Scientist: The target is TsaE, a tRNA threonylcarbamoyladenosine biosynthesis protein from the Parcubacteria group: MKIKSASLIETRRAVRAALQRGVGNKKGNGAVVFALSGPLGAGKTTFVKIAARELKARGKVKSPTFVLIRKHIIPRSGRVVIHIDAYRIEKESEFVKIGFRDIVKDDRNIVFVEWPEKIKKLIPKNAVKITFAYGPAKNERIINIK

The starting design is a 74-residue minibinder: MTEDEFIEIADKIFQKFLDAWDNDDDLEGQAEAISEFAALLADFDGDYDAYKEAYDAIYDSQEDLLELLEEESQ

Predicted structure:
């Protein structure tokens, strides 16, 4: 599915489609994982914020954990949105040591990974893959939900 | 107001909401964005249903604020 977006409202439509594919059709084991690829500034972080809000997650939860991992609790559901930015990762083993495999095995978690190519071996094969690109027009983005 | 002008203003309000949400769950900022969107809808003379997605995003946020206030009062 390919969506052109020139607004946050249009990006929200792409978010809802992605959530339906991942969360709405979830079957089987582990977390729902969204792998977000694309250049810097192509809308990946905004996409995650809109998705967390669509899921009724609260804002940032204060945590002493790694700056690259943000958690947002969904009240009364036991589910957690986990936003991971792998941009500055040098070694995949750093993510294993902080418990990334446990995160993706926990079926309460809804996980969004920016720059998944940095930890490609750790990304579940059933992850929903989403690519972001700049469009031809000013402020346009092309969001492809594979 | 044109549809393009409405969309541009609605996007700014939505961005304001997201920024408040991301800023330690700033409930006052979120409520202000919701109030601004209600005012925008009051000024818009077009088909309200064409903008349902923007309204639903703002409206769902109002419901969340009410739930949080109820939890804090318990």
């Amino acid at each position: 599915m390919k969506i052109k977006s020139a607004s946050l409202i249009e990006t929200r439509r792409a978010v809802r489609a992605a959530l339906q594919r991942g969360v709405g059709n979830k079957k089987g084991n582990g977390a729902v994982v969204f792998a977000l690829s694309g250049p810097l500034g192509a809308g990946k972080t905004t996409f995650v914020k809109i998705a967390a809000r669509e899921l009724k997650a609260r804002g940032k939860v204060k945590s002493p954990t790694f700056v690259l991992i943000r958690k947002h609790i969904i009240p009364r559901s036991g589910r957690v949105v986990i936003h991971i930015d792998a941009y500055r990762i040098e070694k995949e083993s750093e993510f294993v040591k902080i418990g990334f495999r446990d995160i993706v095995k926990d079926d309460r978690n809804i996980v969004f990974v920016e720059w998944p190519e940095k930890i490609k071996k750790l990304i579940p094969k059933n992850a929903v893959k989403i690519t972001f690109a700049y469009g031809p027009a000013k402020n346009e983005r092309i969001i492809n939900i594979k | 107001m044109t549809e393009d002008e409405f969309i541009e203003i609605a996007d700014k309000i939505f961005q304001k909401f997201l920024d408040a949400w991301d800023n330690d769950d700033d409930l006052e900022g979120q409520a202000e964005a919701i109030s601004e969107f209600a005012a925008l809808l009051a000024d818009f003379d077009g088909d309200y249903d064409a903008y349902k997605e923007a309204y639903d995003a703002i409206y769902d946020s109002q419901e969340d604020l009410l739930e949080l206030l109820e939890e804090e009062s318990q």

Where does it sit?

Colleague: Its helices 1 and 3 lie across a site that combines the target's hydrophobic L8, I9 and I50 with many basic residues, including R12, K49, R53 and R58. All structures and binding changes here are computed by a prediction model, not measured. Each mutant is made from, and compared with, the best design so far, called the template.

Scientist: Take S to W at position 61 in helix 3, where the serine hydrogen-bonds to target R53. Is that a gain, a loss or neutral for binding?

Colleague: A predicted gain, so this becomes the template. W61 only grazes target R53, while binder D22 gains a salt bridge to target R70 and binder E53 shifts toward target I9. The tryptophan's own contacts don't explain the improvement.

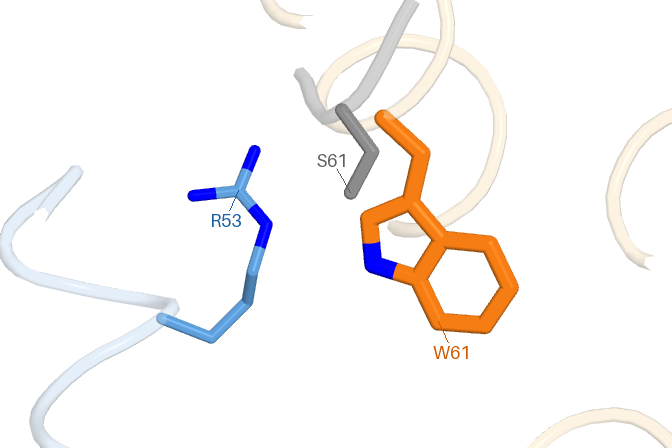
S to W at position 61 beside target R53, with the old side chain gray, the new one orange and target residues blue. Only one of the repeated predictions is pictured each time, with dashes for its possible hydrogen bonds; the description keeps to bonds found in a majority of the models.

Scientist: In helix 1, D11 touches target S7 and L8 and hydrogen-bonds to the L8 backbone, and Q15 also touches that leucine. Does binding survive D to M at position 11 with Q to V at position 15?

Colleague: No, it is predicted to weaken sharply, and the binder cannot be placed reliably. Methionine cannot replace that hydrogen bond, a plausible cause, though the valine may contribute.

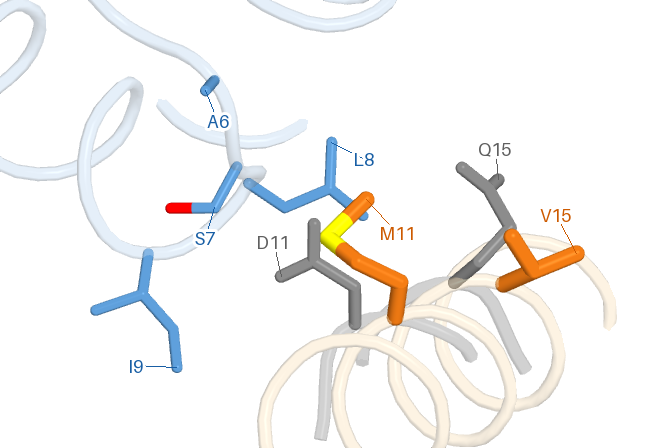
D to M at position 11 and Q to V at position 15, overlaid on the template's pose near target S7, L8 and I9.

Scientist: W21 in helix 1 nestles among target K49, A52, R53, R58, G59 and H72, hydrogen-bonding to the backbone of target A57. Does W to Y at position 21 improve on the template?

Colleague: No, predicted binding declines greatly, with no dependable pose. Tyrosine probably cannot both fill the space of the larger indole ring and reproduce its hydrogen bond.

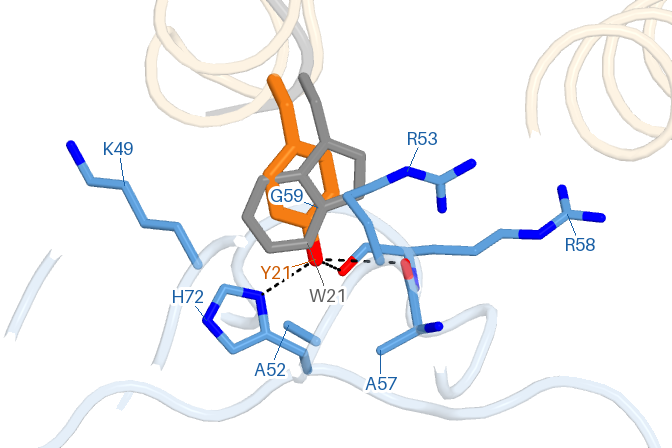
W to Y at position 21 among target K49, A52, R53, A57, R58 and H72.

Scientist: Loop residue D25 pairs with target R58 and hydrogen-bonds to the backbone of target G59 and K60. D64 in helix 3 pairs with target R53 and K56. With D to Y at position 25 and D to E at position 64, is binding stronger or weaker?

Colleague: Much weaker, by prediction. Y25 merely rests on target R58, E64 keeps only the salt bridge to target R53, and binder W21 loses contact with target R58 and G59. The loop's lost grip may be responsible, but neither mutation is isolated.

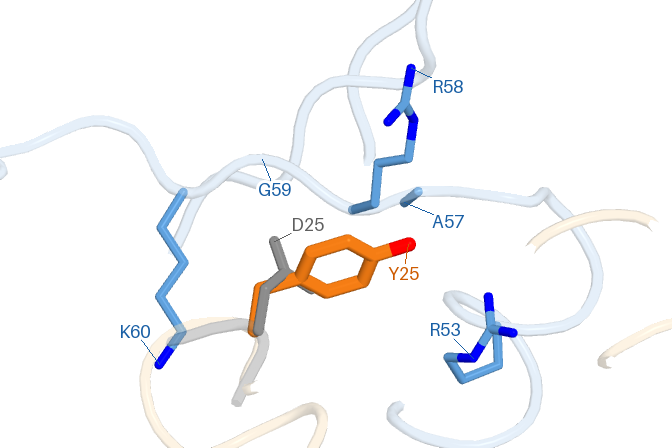
D to Y at position 25 near target R58, G59 and K60.

Scientist: I7 in helix 1 just brushes target S7. Which way does I to V at position 7 shift affinity?

Colleague: Neither way; predicted affinity is about unchanged, and the template keeps I7. Valine brushes the same serine, so the missing carbon probably matters little.

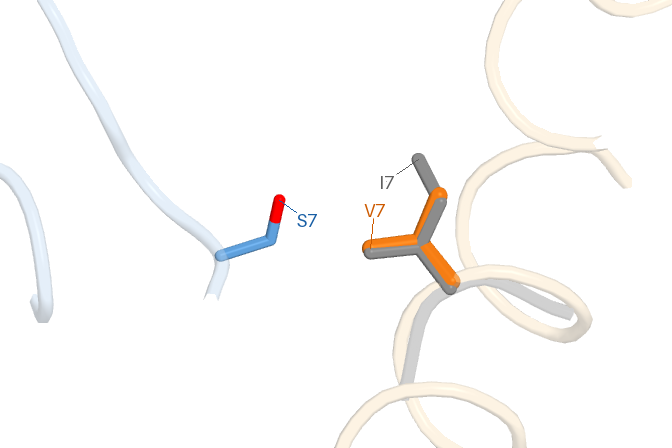
I to V at position 7 beside target S7.

Scientist: Consider D to N at position 11, where the aspartate meets target S7 and the L8 backbone. Does this mutant bind more tightly or more loosely?

Colleague: More loosely in the model, although N11 keeps the packing and the hydrogen bond. A negative charge may help near the start of a target helix, but the contacts show no clear cause.

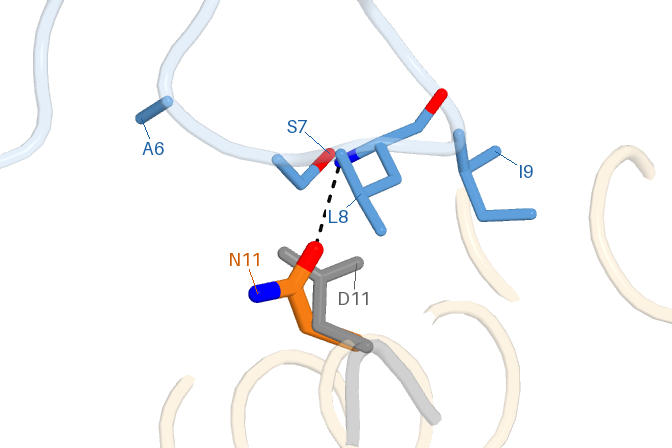
D to N at position 11 near target S7, L8 and I9.

Scientist: Combine W to Y at position 21, in the pocket by target A57, with A to L at position 50, a loop residue without lasting target contact. Gain, loss or neutral?

Colleague: A large predicted loss, with no trustworthy placement. Y21 does that alone, so all we learn about L50 is that it offers no rescue.

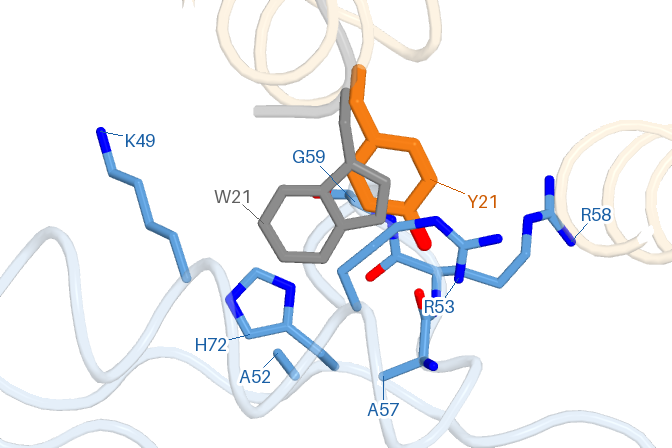
W to Y at position 21, overlaid on the template's pose near target K49, A57 and H72.

Scientist: Does binding stay intact with D to N at position 11 and W to Y at position 21? The old residues bond to the target backbone at L8 and A57, respectively.

Colleague: No, computed binding falls steeply and the pose is uncertain. Each mutation is unfavorable alone, and neither appears to compensate for the other.

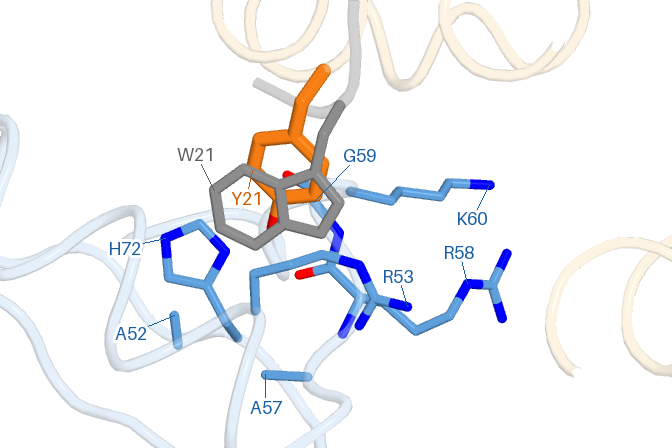
W to Y at position 21, superimposed on the template's pose near target A57, R58 and K60.

Scientist: W61 grazes target R53, and D64 pairs with target R53 and K56. Does W to Q at position 61 with D to E at position 64 improve binding?

Colleague: No, predicted binding declines severely, leaving no convincing pose. Both mutants carrying E64 fare badly, so the longer acid may fit poorly, but each includes another mutation.

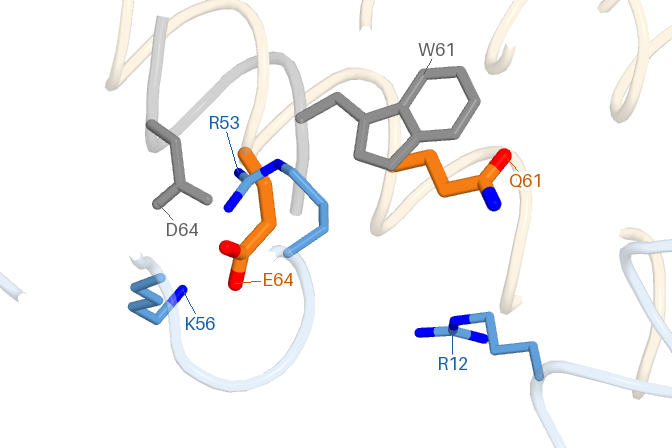
W to Q at position 61 and D to E at position 64, overlaid on the template's pose near target R12, R53 and K56.

Scientist: In helix 1, F14 lies against target L8, I9, R12 and I50, and F17 against target R53. With F to Y at positions 14 and 17, stronger or weaker?

Colleague: Stronger in the prediction, and both tyrosines enter the template. Y14 keeps the same neighbors, while Y17 adds a hydrogen bond to target R53. That bond is the likeliest reason, though the mutations come together.

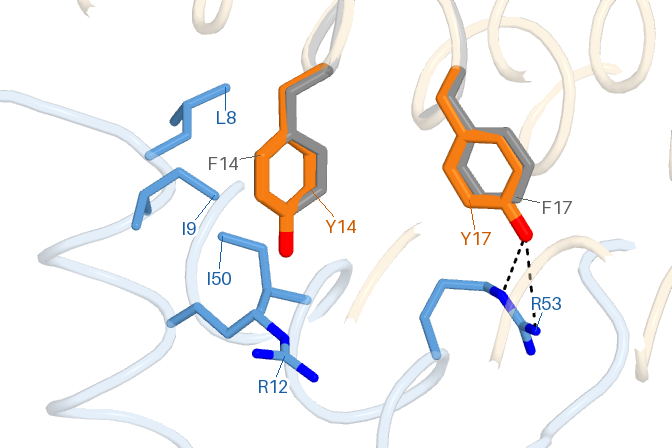
F to Y at positions 14 and 17, with target L8, I9, R12, I50 and R53.

Scientist: Y14 covers the patch around target L8, and W21 fills the pocket by target A57. Where does affinity go with Y to W at position 14 and W to Y at position 21?

Colleague: Far downward, the model predicts, and no reliable complex emerges. Losing W21 is probably enough, so W14 cannot be judged.

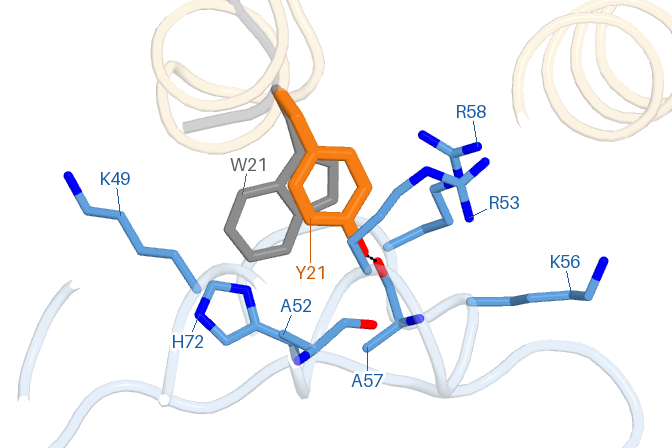
W to Y at position 21 among target K49, R53, K56, A57 and H72.

Scientist: Y17 hydrogen-bonds to target R53, while binder E53 in helix 3 touches target I9 and R13 and pairs with target R12. Is binding tighter or looser with Y to F at position 17 and E to N at position 53?

Colleague: Much looser, as modelled. F17 keeps its packing without the hydrogen bond, and N53 has no persistent contact. Earlier templates manage with F17, so removing an acid beside arginines probably adds to the cost.

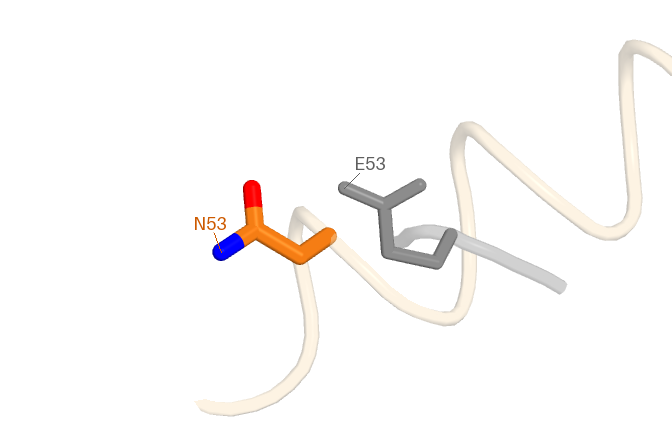
E to N at position 53, with the old binder laid onto the new pose and no target residue near enough to draw.

Scientist: I7 skims target S7, and D25 holds the backbone of target G59 and K60. How would you label I to Q at position 7 with D to Y at position 25?

Colleague: A large predicted loss, without a credible pose. Both mutants with Y25 do poorly, which suggests the loop needs a small hydrogen-bond acceptor, although Q7 may share the blame.

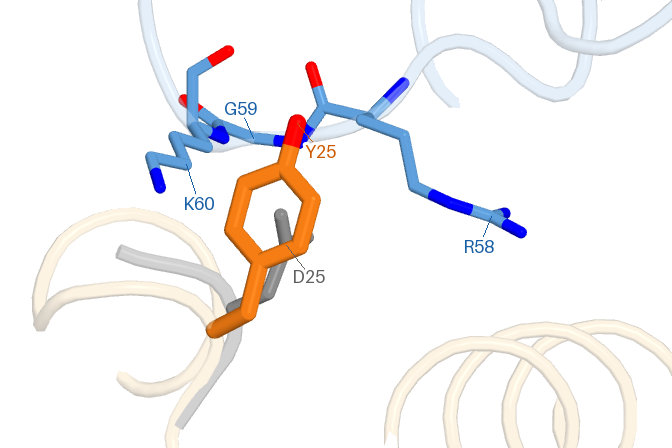
D to Y at position 25, overlaid on the template's pose beside target R58, G59 and K60.

Scientist: D11 meets target S7 and L8, and binder A57 in helix 3 touches target R12. Does binding survive D to N at position 11 with A to M at position 57?

Colleague: Yes, and it is predicted to improve, so both are carried forward. N11 keeps the backbone hydrogen bond, and M57 lies against target R12. Since N11 alone hurts an earlier template, methionine plausibly supplies the benefit by covering the arginine's hydrocarbon stem, but it never appears as a single mutation.

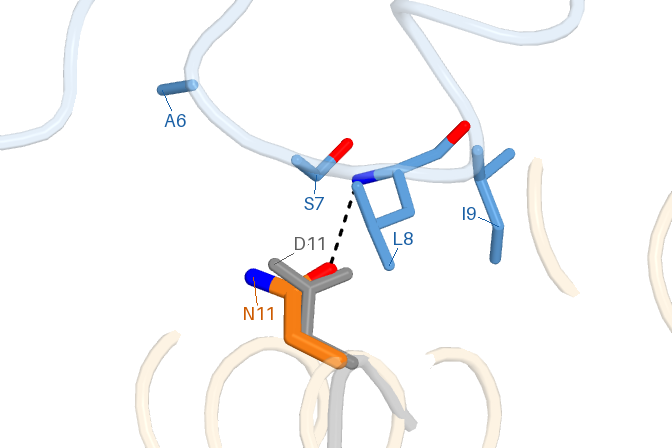
D to N at position 11 alongside target A6, S7, L8 and I9.

Scientist: Y14 now touches target L8, I9 and I50, and L68 in helix 3 rests on target R58. Does Y to I at position 14 with L to E at position 68 improve binding?

Colleague: Yes, predicted binding improves, and this is the new template. I14 touches only target L8, while E68 stays against target R58 and adds a salt bridge to target R53. Binder I7 now packs against target S7 and N139, and binder E8 pairs with target K138. The added acid, a resettling around the smaller residue, or both could account for it.

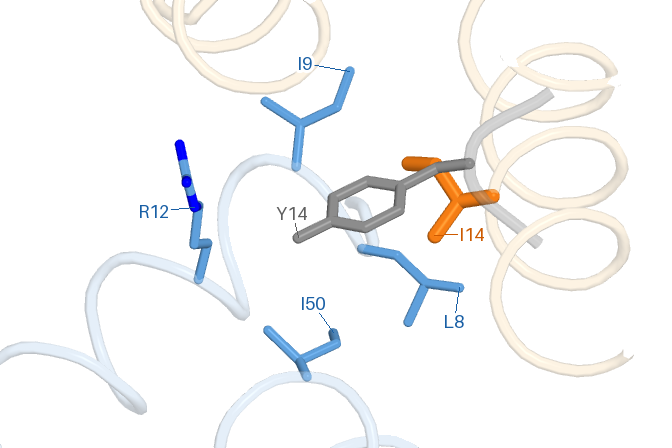
Y to I at position 14 near target L8, I9, R12 and I50.

Scientist: F37 in helix 2 touches target I9, and loop residue Y48 hydrogen-bonds to target S7 and E10. Stronger or weaker with F to M at position 37 and Y to H at position 48?

Colleague: Weaker, by prediction. Neither replacement keeps steady contact, and binder I7 and E8 lose their recent gains. The original rings probably reach the target better, though their contributions cannot be separated.

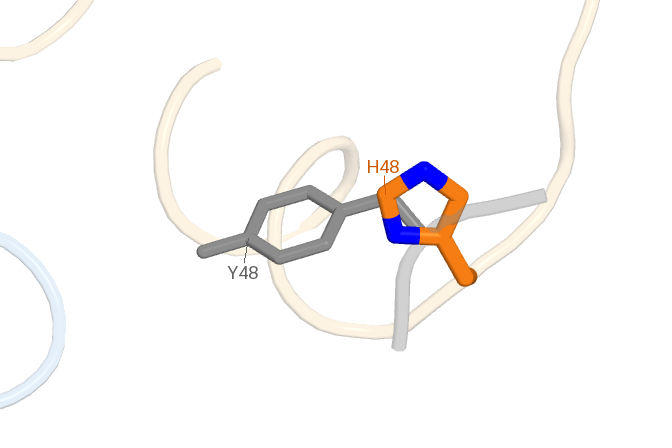
Y to H at position 48, with the old binder laid onto the new pose and no target residue within drawing range.

Scientist: L65 in helix 3 has no consistent target contact. Which way does L to A at position 65 move affinity?

Colleague: Steeply downward in the model. A65 scarcely reaches target R53, and distant binder residues I7 and E8 lose contacts. The leucine may brace the binder's own helices, but that is an inference.

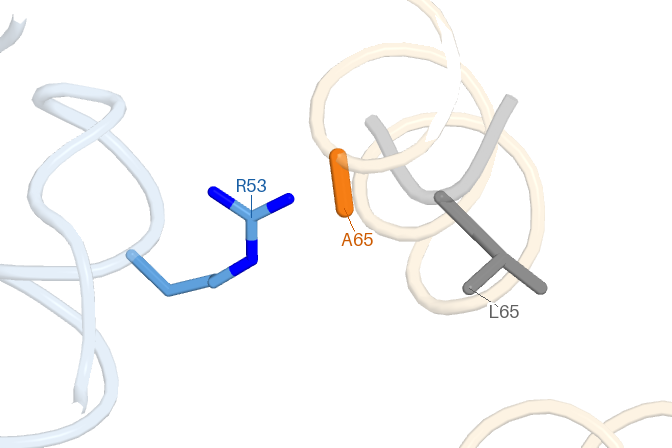
L to A at position 65 near target R53.

Scientist: Y17 both lies against target R53 and hydrogen-bonds to it. With Y to A at position 17, does the mutant bind more tightly or more loosely?

Colleague: It is expected to bind far more loosely. A17 makes no lasting contact, and binder D25 loses its hold on target R58 and its hydrogen bond to target G59. The ring probably supports both the arginine and the neighboring interface.

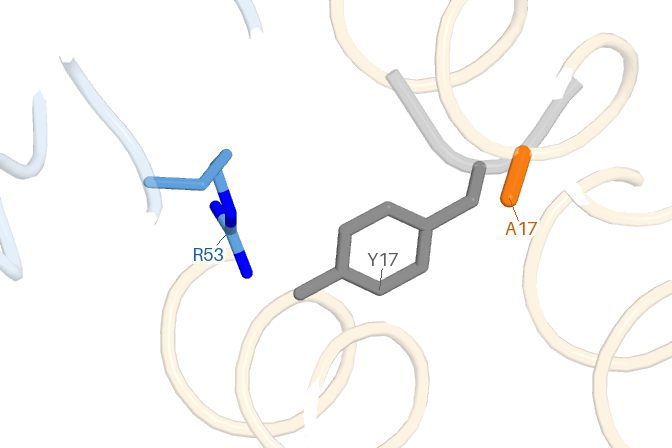
Y to A at position 17 beside target R53.

Scientist: Which design comes out best overall?

Colleague: The template carrying N11, I14, Y17, M57, W61 and E68. It has a confidently modelled interface and is predicted to bind far better than the starting design: MTEDEFIEIANKIIQKYLDAWDNDDDLEGQAEAISEFAALLADFDGDYDAYKEAYDMIYDWQEDLLEELEEESQ

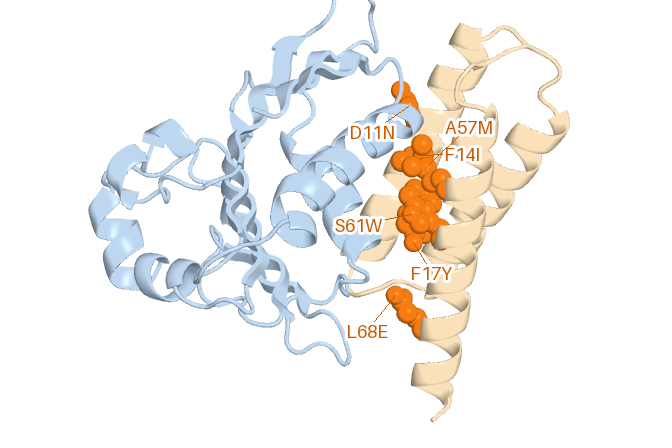
The whole final complex, with the target pale blue, the binder pale orange and side chains that differ from the start as orange spheres.

Scientist: What does this target want from a binder?

Colleague: The predictions favor tryptophan at position 21, filling the pocket and bonding to the backbone of target A57, and an aromatic ring at 17, probably best as tyrosine, against target R53. Small hydrogen-bond acceptors suit the exposed target backbone: aspartate at 25, and aspartate at 11 or asparagine there alongside M57.

They also favor acids facing the target's arginines and lysines, at binder positions 22, 53, 64 and 68, and nonpolar packing from positions 14, 37 and 57 against target L8, I9 and R12, respectively. Position 14 need not be aromatic, at least alongside E68. W61 and L65 are favored despite little direct contact.

The predictions argue against tyrosine at 21 and alanine at 17 or 65. Less certainly, because the evidence comes from paired mutations, they also discourage methionine at 11, tyrosine at 25, asparagine at 53, glutamate at 64, and replacing F37 and Y48 together.